The target is a putative pterin-4-alpha-carbinolamine dehydratase from Limnohabitans sp. 103DPR2, and the binder is a 77-residue minibinder.

Target sequence: MTLERLDPDQIEACMKNLHQWQHAVSESCITKEWRFANFKTAIAMLVKVSELAEQHNHHPEMVSAYTTVRIKLWTHDVQGLSTKDFELAQAIDNLVAQVF

Starting binder: MPLAELEIWIVDDPRRALRGLRGRVGEAELAELEPLLIERWRERPDSPYVVVAEVLLDFADRNPDGRFVIRLRPPDN

Modelled complex:
């Protein structure tokens, strides 16, 4: 299976299936931010997302600033976005809805 | 006080995984994280991303007032 860079129409279609993710066109990535009740909870979210990332063999950039977590997804091998980015983004949305 | 920033690169060597802005991250914090990372990495060598995150959870538990920016940088995918 060959991993391919998504074109703008494909990206738009995939974005419609996500909740509140943003397409940062100039950076060729998708991002989302969450705010939690406290620092420990924000870090706990990072741990659970790290488990998903290992399961998907696809890893985001994650920034935790106090109670805020920002996640950035892109696919380095295609220098843009692929289905792996959207699959992991959906899994993260599901995780947060079920656990947090 | 300014926010301390921890930048952690997910690589195959735990000693190279830790990065920090030296003007913002104290040597004590780095010295606390490194031995934990090495110990936990040895226990789970196939899951470095999770190891780093769990070490950070232990760190956060001990630093509850945590005015930290923690950036996890993924490997090149």
């Amino acid at each position: 299976m060959t991993l391919e860079r998504l074109d703008p129409d494909q990206i738009e279609a995939c974005m419609k299936n996500l909740h509140q993710w943003q397409h940062a066109v100039s950076e060729s990535c998708i991002t989302k931010e969450w705010r939690f009740a406290n620092f420990k909870t924000a870090i706990a979210m990072l741990v659970k997302v790290s488990e998903l990332a290992e399961q998907h063999n696809h890893h985001p950039e994650m920034v935790s600033a106090y109670t805020t977590v920002r996640i950035k997804l892109w696919t380095h091998d295609v220098q843009g976005l692929s289905t792996k980015d959207f699959e992991l983004a959906q899994a993260i949305d599901n995780l947060v809805a079920q656990v947090f | 006080m300014p926010l301390a920033e921890l930048e952690i690169w997910i690589v195959d060597d735990p000693r190279r995984a830790l990065r920090g802005l030296r003007g913002r991250v104290g040597e004590a914090e780095l010295a606390e994280l490194e031995p934990l990372l090495i110990e936990r990495w040895r226990e789970r060598p196939d899951s470095p991303y999770v190891v780093v995150a769990e070490v950070l959870l232990d760190f956060a538990d001990r630093n509850p007032d945590g005015r930290f920016v923690i950036r996890l940088r993924p490997p090149d995918n």

The starting design met the target with its third helix and its second strand, followed by the C-terminal tail. On the helix, binder Y49 and V50 sat near target S50 and E54, L57 and A60 lay over target I43, and D61 paired with target K40. The strand ran beside target residues 62 to 66, and binder R71 formed a salt bridge with target E61. The tail lay near target H59, W74 and H76.

Structures and outcomes alike were computed from models, not measured, so every effect on binding described here is a prediction. Each step was compared with the best design so far.

## Step 1: D61S and F68Y

Two changes were made to the starting design. Binder D61, on the helix, held target K40 through a salt bridge. Binder F68, on the strand, lay against target F39 and paired backbone to backbone with target Y66.

Basically, D61S with F68Y pushed predicted binding nowhere, and neither change was carried forward. S61 was left with only slight contact to K40, while Y68 kept both of its partner's contacts. The salt bridge to K40 may therefore have been worth little, although F68Y could have masked a small loss.

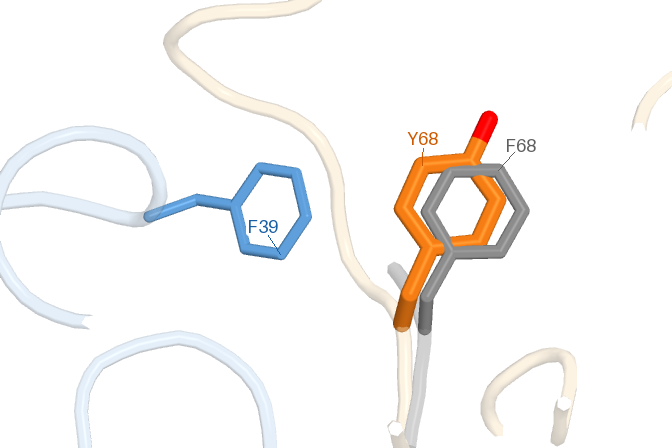
Close-up of F68Y beside target F39, with the old side chain in gray, the new one in orange and the target in blue. The close-ups each come from a single predicted structure, whose polar contacts are dashed; a bond that most other predictions lack is treated as absent in the text.

## Step 2: E54Y and N77H

Binder E54, on the helix, sat close to target E51, a pairing of like charges. Binder N77, at the end of the chain, made a side-chain hydrogen bond to the backbone of target H59.

All told, the E54Y and N77H variant was predicted to bind the target no differently, so the starting design stayed the best design so far. Y54 found no lasting partner, and H77 traded the hydrogen bond for contact with target W74. Relief from the like charges may have offset what the tail lost.

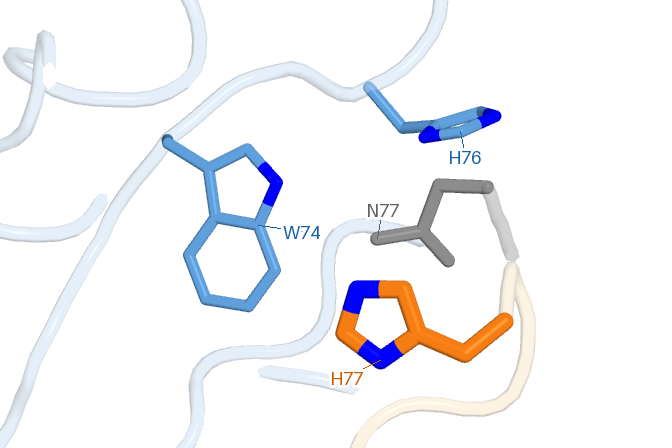
Close-up of N77H near target W74 and H76, with the old binder laid onto the new pose.

## Step 3: F68Y and L72I

F68Y was tried again, now with L72I. Binder F68 touched target F39 and paired with target Y66; binder L72, further along the strand, paired through its backbone with target M62.

Verdict on the F68Y and L72I variant: an improved binder, by prediction. Both changes were carried forward. Y68 and I72 kept the contacts of the residues they replaced, and the gains appeared on the helix, where Y49 reached target A53 and P60 and L57 reached target K40. The contacts do not show why the strand changes had this effect, nor which of the two mattered.

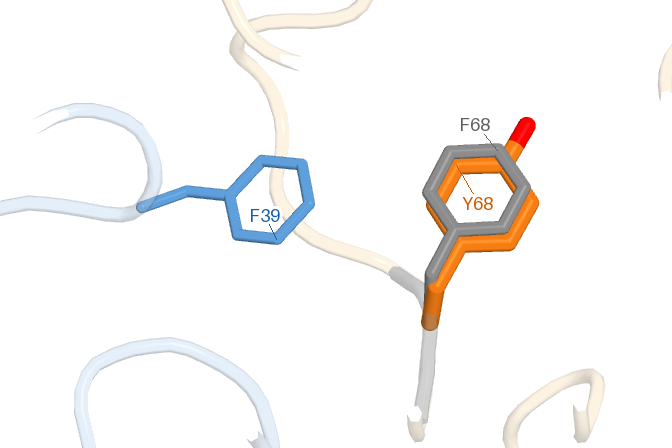
Close-up of F68Y beside target F39.

## Step 4: R67L and V69N

Binder R67, in the loop before the strand, had only slight contact with target Y66. Binder V69, on the strand, sat against target A65.

Basically, R67L with V69N pushed predicted binding downward, and the best design so far was kept. L67 settled against Y66 and N69 still met A65, but binder R73 lost a salt bridge with target E61 and L57 lost its contact with K40. Polar asparagine may also suit the apolar side chain of A65 less well than valine does.

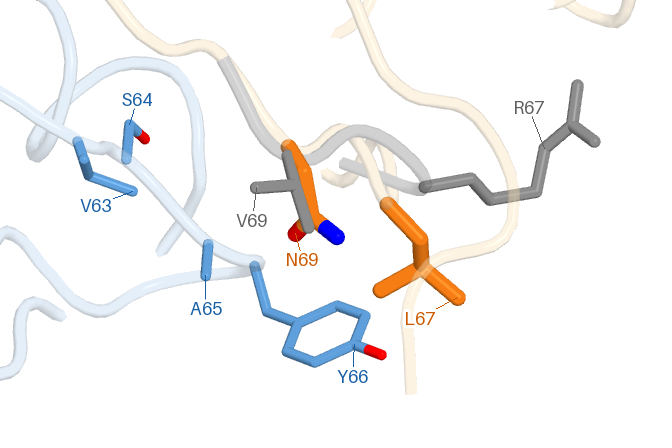
Close-up of V69N and R67L near target V63, S64, A65 and Y66.

## Step 5: Y49L, A60F and I70H

Binder Y49 touched target S50, A53, H59, P60 and M62, and its side chain hydrogen-bonded to the backbone of P60. Binder A60, on the same helix, lay against target F39 and I43. Binder I70, on the strand, touched F39 and paired with target S64.

All told, this variant was predicted to bind the target far more weakly, and none of it was kept. The model could not place the binder reliably, so no new contacts can be described. Polar histidine in place of apolar isoleucine is one plausible cost, but the three changes cannot be separated.

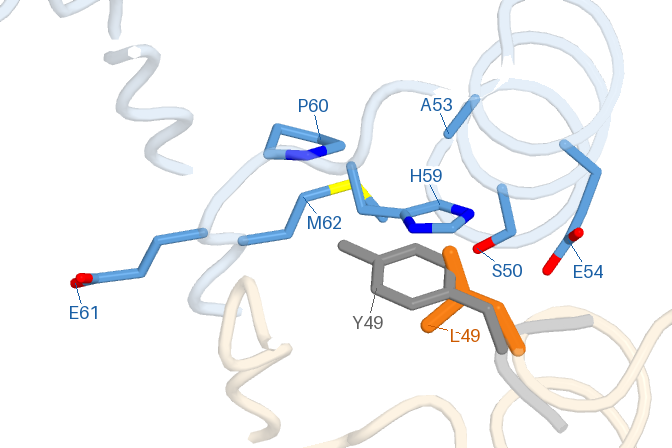
Close-up of Y49L near target S50, A53, E54, H59, P60, E61 and M62.

## Step 6: L57F and D76E

Binder L57, on the helix, touched target K40, I43, A44 and V47. Binder D76, in the tail, rested against target H76.

Verdict on the L57F and D76E variant: an equivalent binder, by prediction, so the best design so far stood. F57 kept I43 and V47 and added target L46 and M62, while E76 lost its hold on H76. Binder V50, A53 and A60 each lost a contact as well. The larger ring may have gained at its own site about what its neighbors gave up.

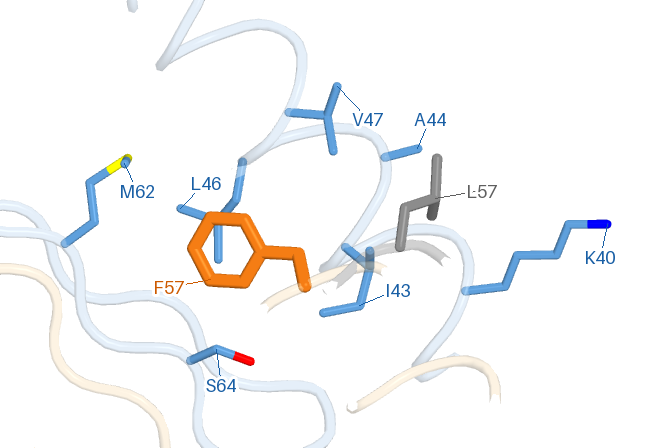
Close-up of L57F near target K40, I43, A44, L46, V47, M62 and S64.

## Step 7: I70L and N77H

Binder I70 touched target F39 and paired with target S64. Binder N77 touched target H58, and its side chain hydrogen-bonded to the backbone of H59.

Basically, I70L with N77H pushed predicted binding downward, and neither change was kept. L70 held the old contacts and added target I43. H77 had only faint contact with target H76 and D77, and L57 lost K40. The missing tail hydrogen bond is not a full explanation, because N77H had also lost it in step 2 at no predicted cost.

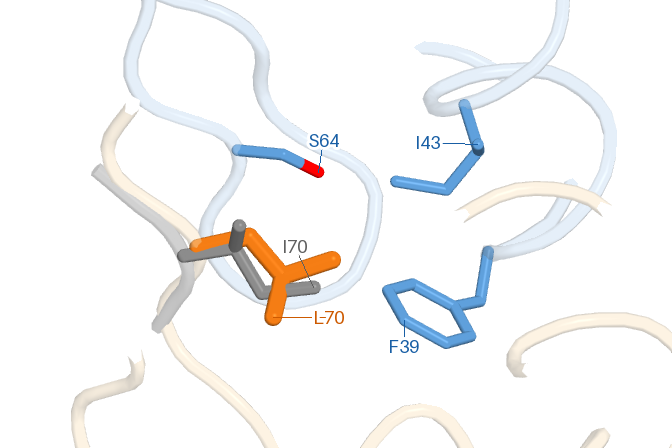
Close-up of I70L near target F39, I43 and S64.

## Step 8: L57I and N63F

Binder L57 again touched target K40, I43, A44 and V47. Binder N63, in the loop after the helix, came only lightly near target F39.

All told, the L57I and N63F variant was predicted to bind the target more weakly, and the best design so far was unchanged. I57 kept only I43 and V47, and F63 gained nothing over asparagine. Binder Y49 also lost target A53 and P60, and that loosened aromatic contact may have contributed.

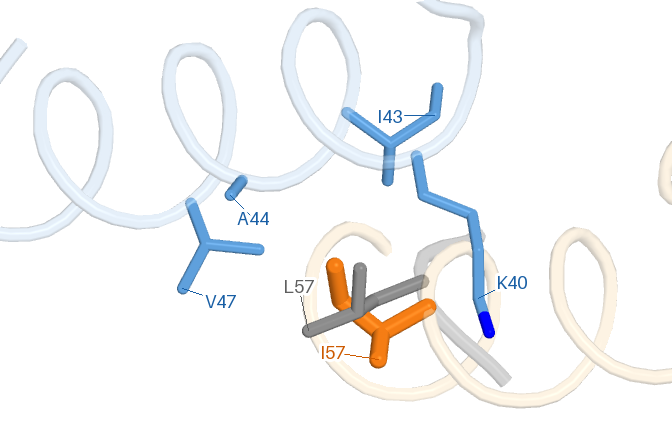
Close-up of L57I near target K40, I43, A44 and V47.

## Step 9: Y49L and G66W

Binder Y49 had its broad contact with target S50, A53, H59, P60 and M62, plus the hydrogen bond to the backbone of P60. Binder G66, in the loop before the strand, lay lightly near target F39 and Y66.

Verdict on the Y49L and G66W variant: an impaired binder, by prediction, and it was set aside. L49 kept S50, H59 and M62 only. W66 took up contact with F39, while neighboring Y68 lost both F39 and its pairing with Y66. The bulk of tryptophan may have crowded Y68 out, though the loss at 49 could weigh as much.

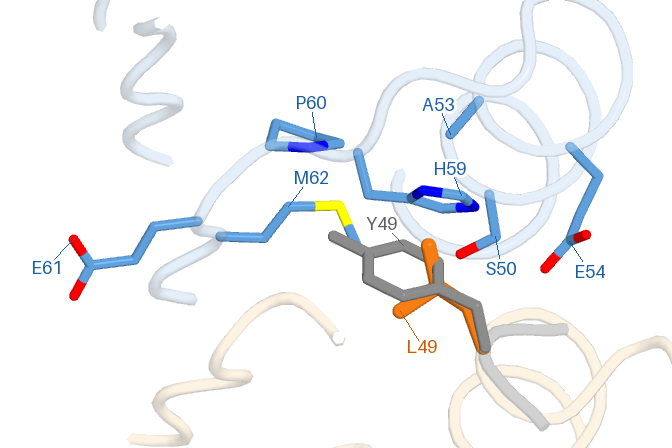
Close-up of Y49L near target S50, A53, E54, H59, P60, E61 and M62.

## Step 10: A53K and L56F

Binder A53, on the helix, sat against target V47. Binder L56, three residues on, had slight contact with target I43.

Basically, A53K with L56F pushed predicted binding far downward, and neither was kept. K53 did form a salt bridge with target E51 and still met V47, and F56 stayed about where leucine had been. Elsewhere, Y49 lost P60 and V50 lost S50. A long, charged side chain in place of small alanine probably disturbed its neighbors more than the new salt bridge repaid.

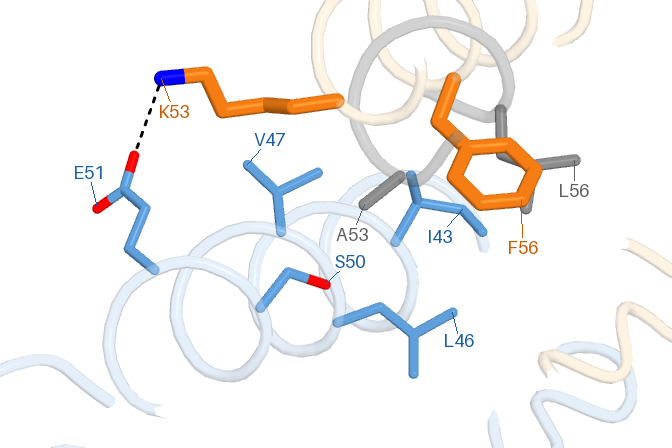
Close-up of A53K and L56F near target I43, L46, V47, S50 and E51.

## Step 11: L3V and Y49N

Binder L3, near the start of the chain, touched target Y66. Binder Y49 had the same broad contact and hydrogen bond as before.

All told, the L3V and Y49N variant was predicted to bind the target more weakly, and the best design so far remained that of step 3. V3 no longer held Y66. N49 made a hydrogen bond to target E54 but lost all of tyrosine's former partners. A small polar side chain probably cannot replace a large aromatic one here.

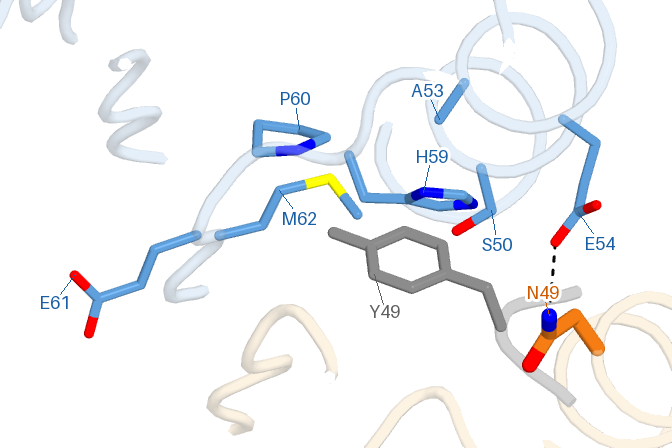
Close-up of Y49N near target S50, A53, E54, H59, P60, E61 and M62.

## Step 12: E7S and D61L

Binder E7, on the first strand, had no lasting contact with the target. Binder D61 held target K40 through its salt bridge.

Verdict on the E7S and D61L variant: an improved binder, by prediction, and both changes were carried forward. S7 still touched nothing. L61 gave up the salt bridge but lay against both K40 and target I43, and binder S47 gained a hydrogen bond to target E54. An apolar side chain probably suits I43 better than a charged one.

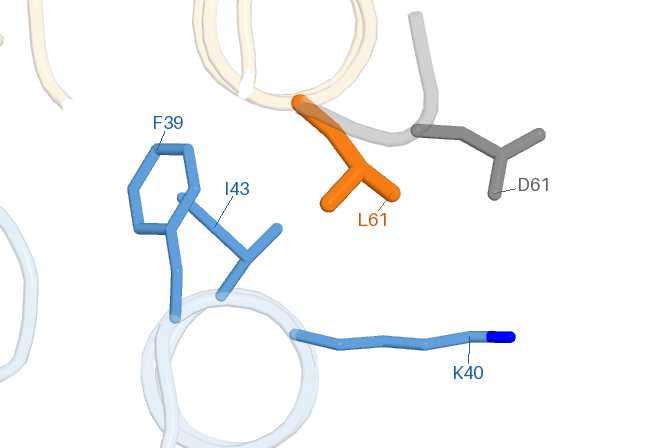
Close-up of D61L near target F39, K40 and I43.

## Step 13: A53Q, A60G and L61D

L61D undid a change just adopted, removing leucine's contact with target K40 and I43. Binder A53 now lay lightly near target S50 and M62, and A60 lightly near target F39 and I43.

Basically, the three changes together pushed predicted binding far downward, and none was kept. D61 recovered the salt bridge with K40 but lost I43. Q53 touched V47 and S50, with a side-chain hydrogen bond to the backbone of S50, while Y49 lost P60. Giving up the apolar contact at 61 likely hurt, but the other two changes may share the blame.

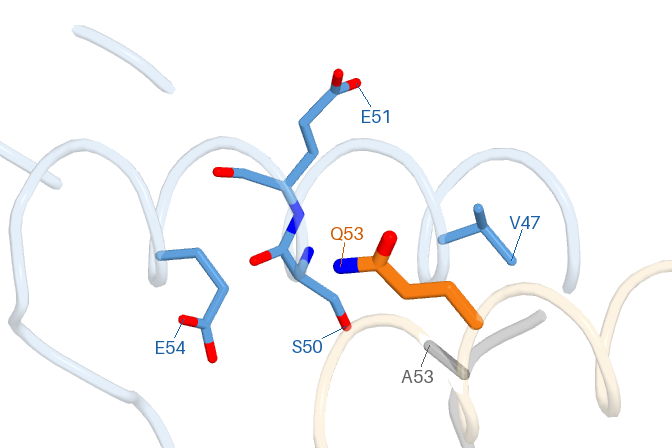
Close-up of A53Q near target V47, S50, E51 and E54, with the old binder laid onto the new pose.

## Step 14: Y49F and P75L

Binder Y49 touched target S50, H59, P60 and M62, with its side-chain hydrogen bond to the backbone of P60. Binder P75, in the tail, had no lasting contact.

All told, the Y49F and P75L variant was predicted to bind the target no differently, so the step 12 design stayed in place. F49 lost the hydrogen bond but kept every residue tyrosine had touched and added A53. L75 made no contact. The aromatic ring seems to matter more at 49 than the hydroxyl.

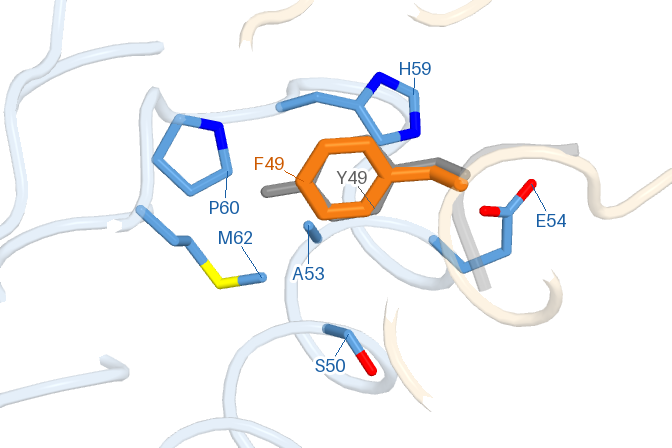
Close-up of Y49F near target S50, A53, E54, H59, P60 and M62.

## Step 15: N63I, R71G and N77F

Binder R71, on the strand, touched target E61 and V63 and formed a salt bridge with E61. Binder N63 was lightly near target F39, and N77 lightly near target W74 and H76.

Verdict on this variant: a badly impaired binder, by prediction, and nothing was kept. G71 had only faint contact with target M62 and V63. F77 took up target E61, K72 and W74, while I63 held nothing. Glycine has no side chain with which to answer E61, a likely part of the loss.

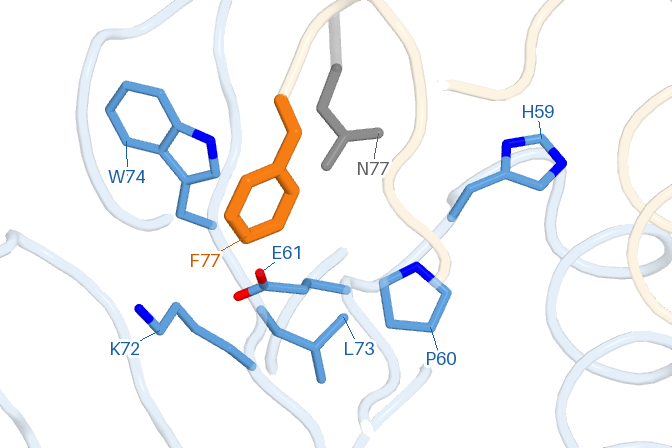
Close-up of N77F near target H59, P60, E61, K72, L73 and W74, with the old binder laid onto the new pose.

## Step 16: L57F, R71Y and P74K

Binder L57 touched target I43, L46 and V47. Binder R71 had its salt bridge with target E61 and its contact with V63. Binder P74, just after the strand, touched target H59, P60, E61 and W74.

Basically, these three changes pushed predicted binding upward, and all were carried forward. F57 added target M62, Y71 kept only V63, and K74 kept only H59. Nearby, R73 reached W74, and the backbone of P75 hydrogen-bonded to target H76. L57F had made no difference in step 6, so the gain cannot be credited to it alone, and the contacts leave the cause open.

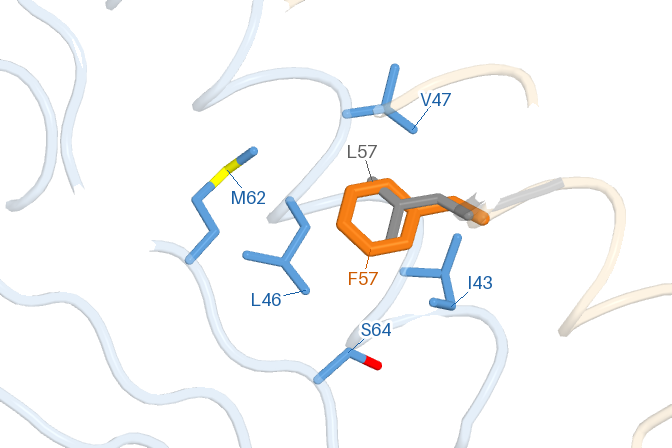
Close-up of L57F near target I43, L46, V47, M62 and S64.

## Step 17: S47R and F57A

Binder S47, in the loop before the helix, hydrogen-bonded to target E54. Binder F57 touched target I43, L46, V47 and M62.

All told, the S47R and F57A variant was predicted to bind the target more strongly, and both changes were adopted. R47 was only faintly in contact with E54, and A57 only faintly with I43 and V47. However, the backbones of Y49 and V50 now hydrogen-bonded to E54. Positive arginine may be favored near the acidic pair E51 and E54, though F57A could account for some or all of the gain.

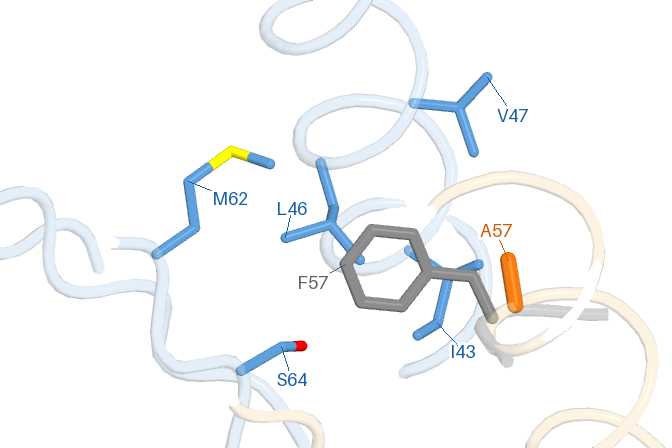
Close-up of F57A near target I43, L46, V47, M62 and S64.

## The final design

The design from step 17 was the best overall, predicted to bind far more strongly than the starting one. It carried E7S, S47R, L57A, D61L, F68Y, R71Y, L72I and P74K. In its confidently modeled pose, Y71 hydrogen-bonded to target E61, R73 formed a salt bridge with the same residue, and N77 hydrogen-bonded with target H59, W74 and H76.

Final sequence: MPLAELSIWIVDDPRRALRGLRGRVGEAELAELEPLLIERWRERPDRPYVVVAEVLADFALRNPDGRYVIYIRKPDN

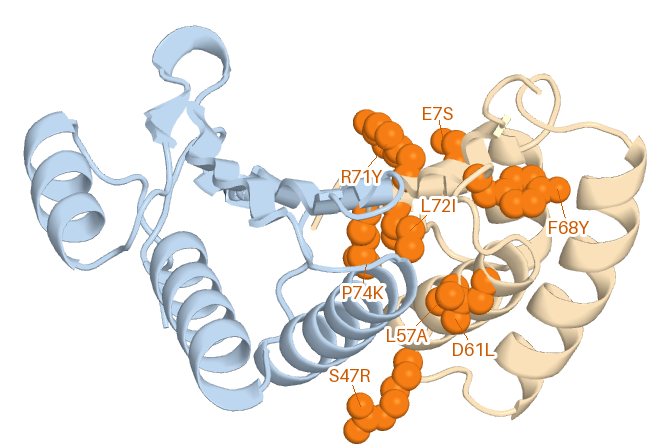
The whole final complex, with the target in pale blue, the binder in pale orange and the side chains that differ from the start as orange spheres.

## What this target wants from a binder

The predictions favored an aromatic residue at binder 49, against target S50, H59, P60 and M62. Phenylalanine did as well as tyrosine, while leucine and asparagine appeared only in weaker variants. At 61, beside target K40 and I43, they favored leucine; aspartate's salt bridge with K40 added little. Small alanine at 53 was safer than lysine or glutamine, each of which came with a large predicted loss, though never alone.

Position 57 was more forgiving. Phenylalanine and alanine both appeared in improved designs, so filling the space over I43 and V47 was not essential.

On the strand, valine at 69 and isoleucine at 70 outlasted their replacements, always in combined changes. Position 71 accepted arginine or tyrosine near target E61, but glycine came with a large loss. In the tail, asparagine at 77 was retained, though histidine there was once harmless.

The things to avoid, as far as these predictions go, were a small or non-aromatic side chain at 49, a long polar one at 53 and an absent one at 71. New polar contacts did not reliably make up for disturbed apolar packing.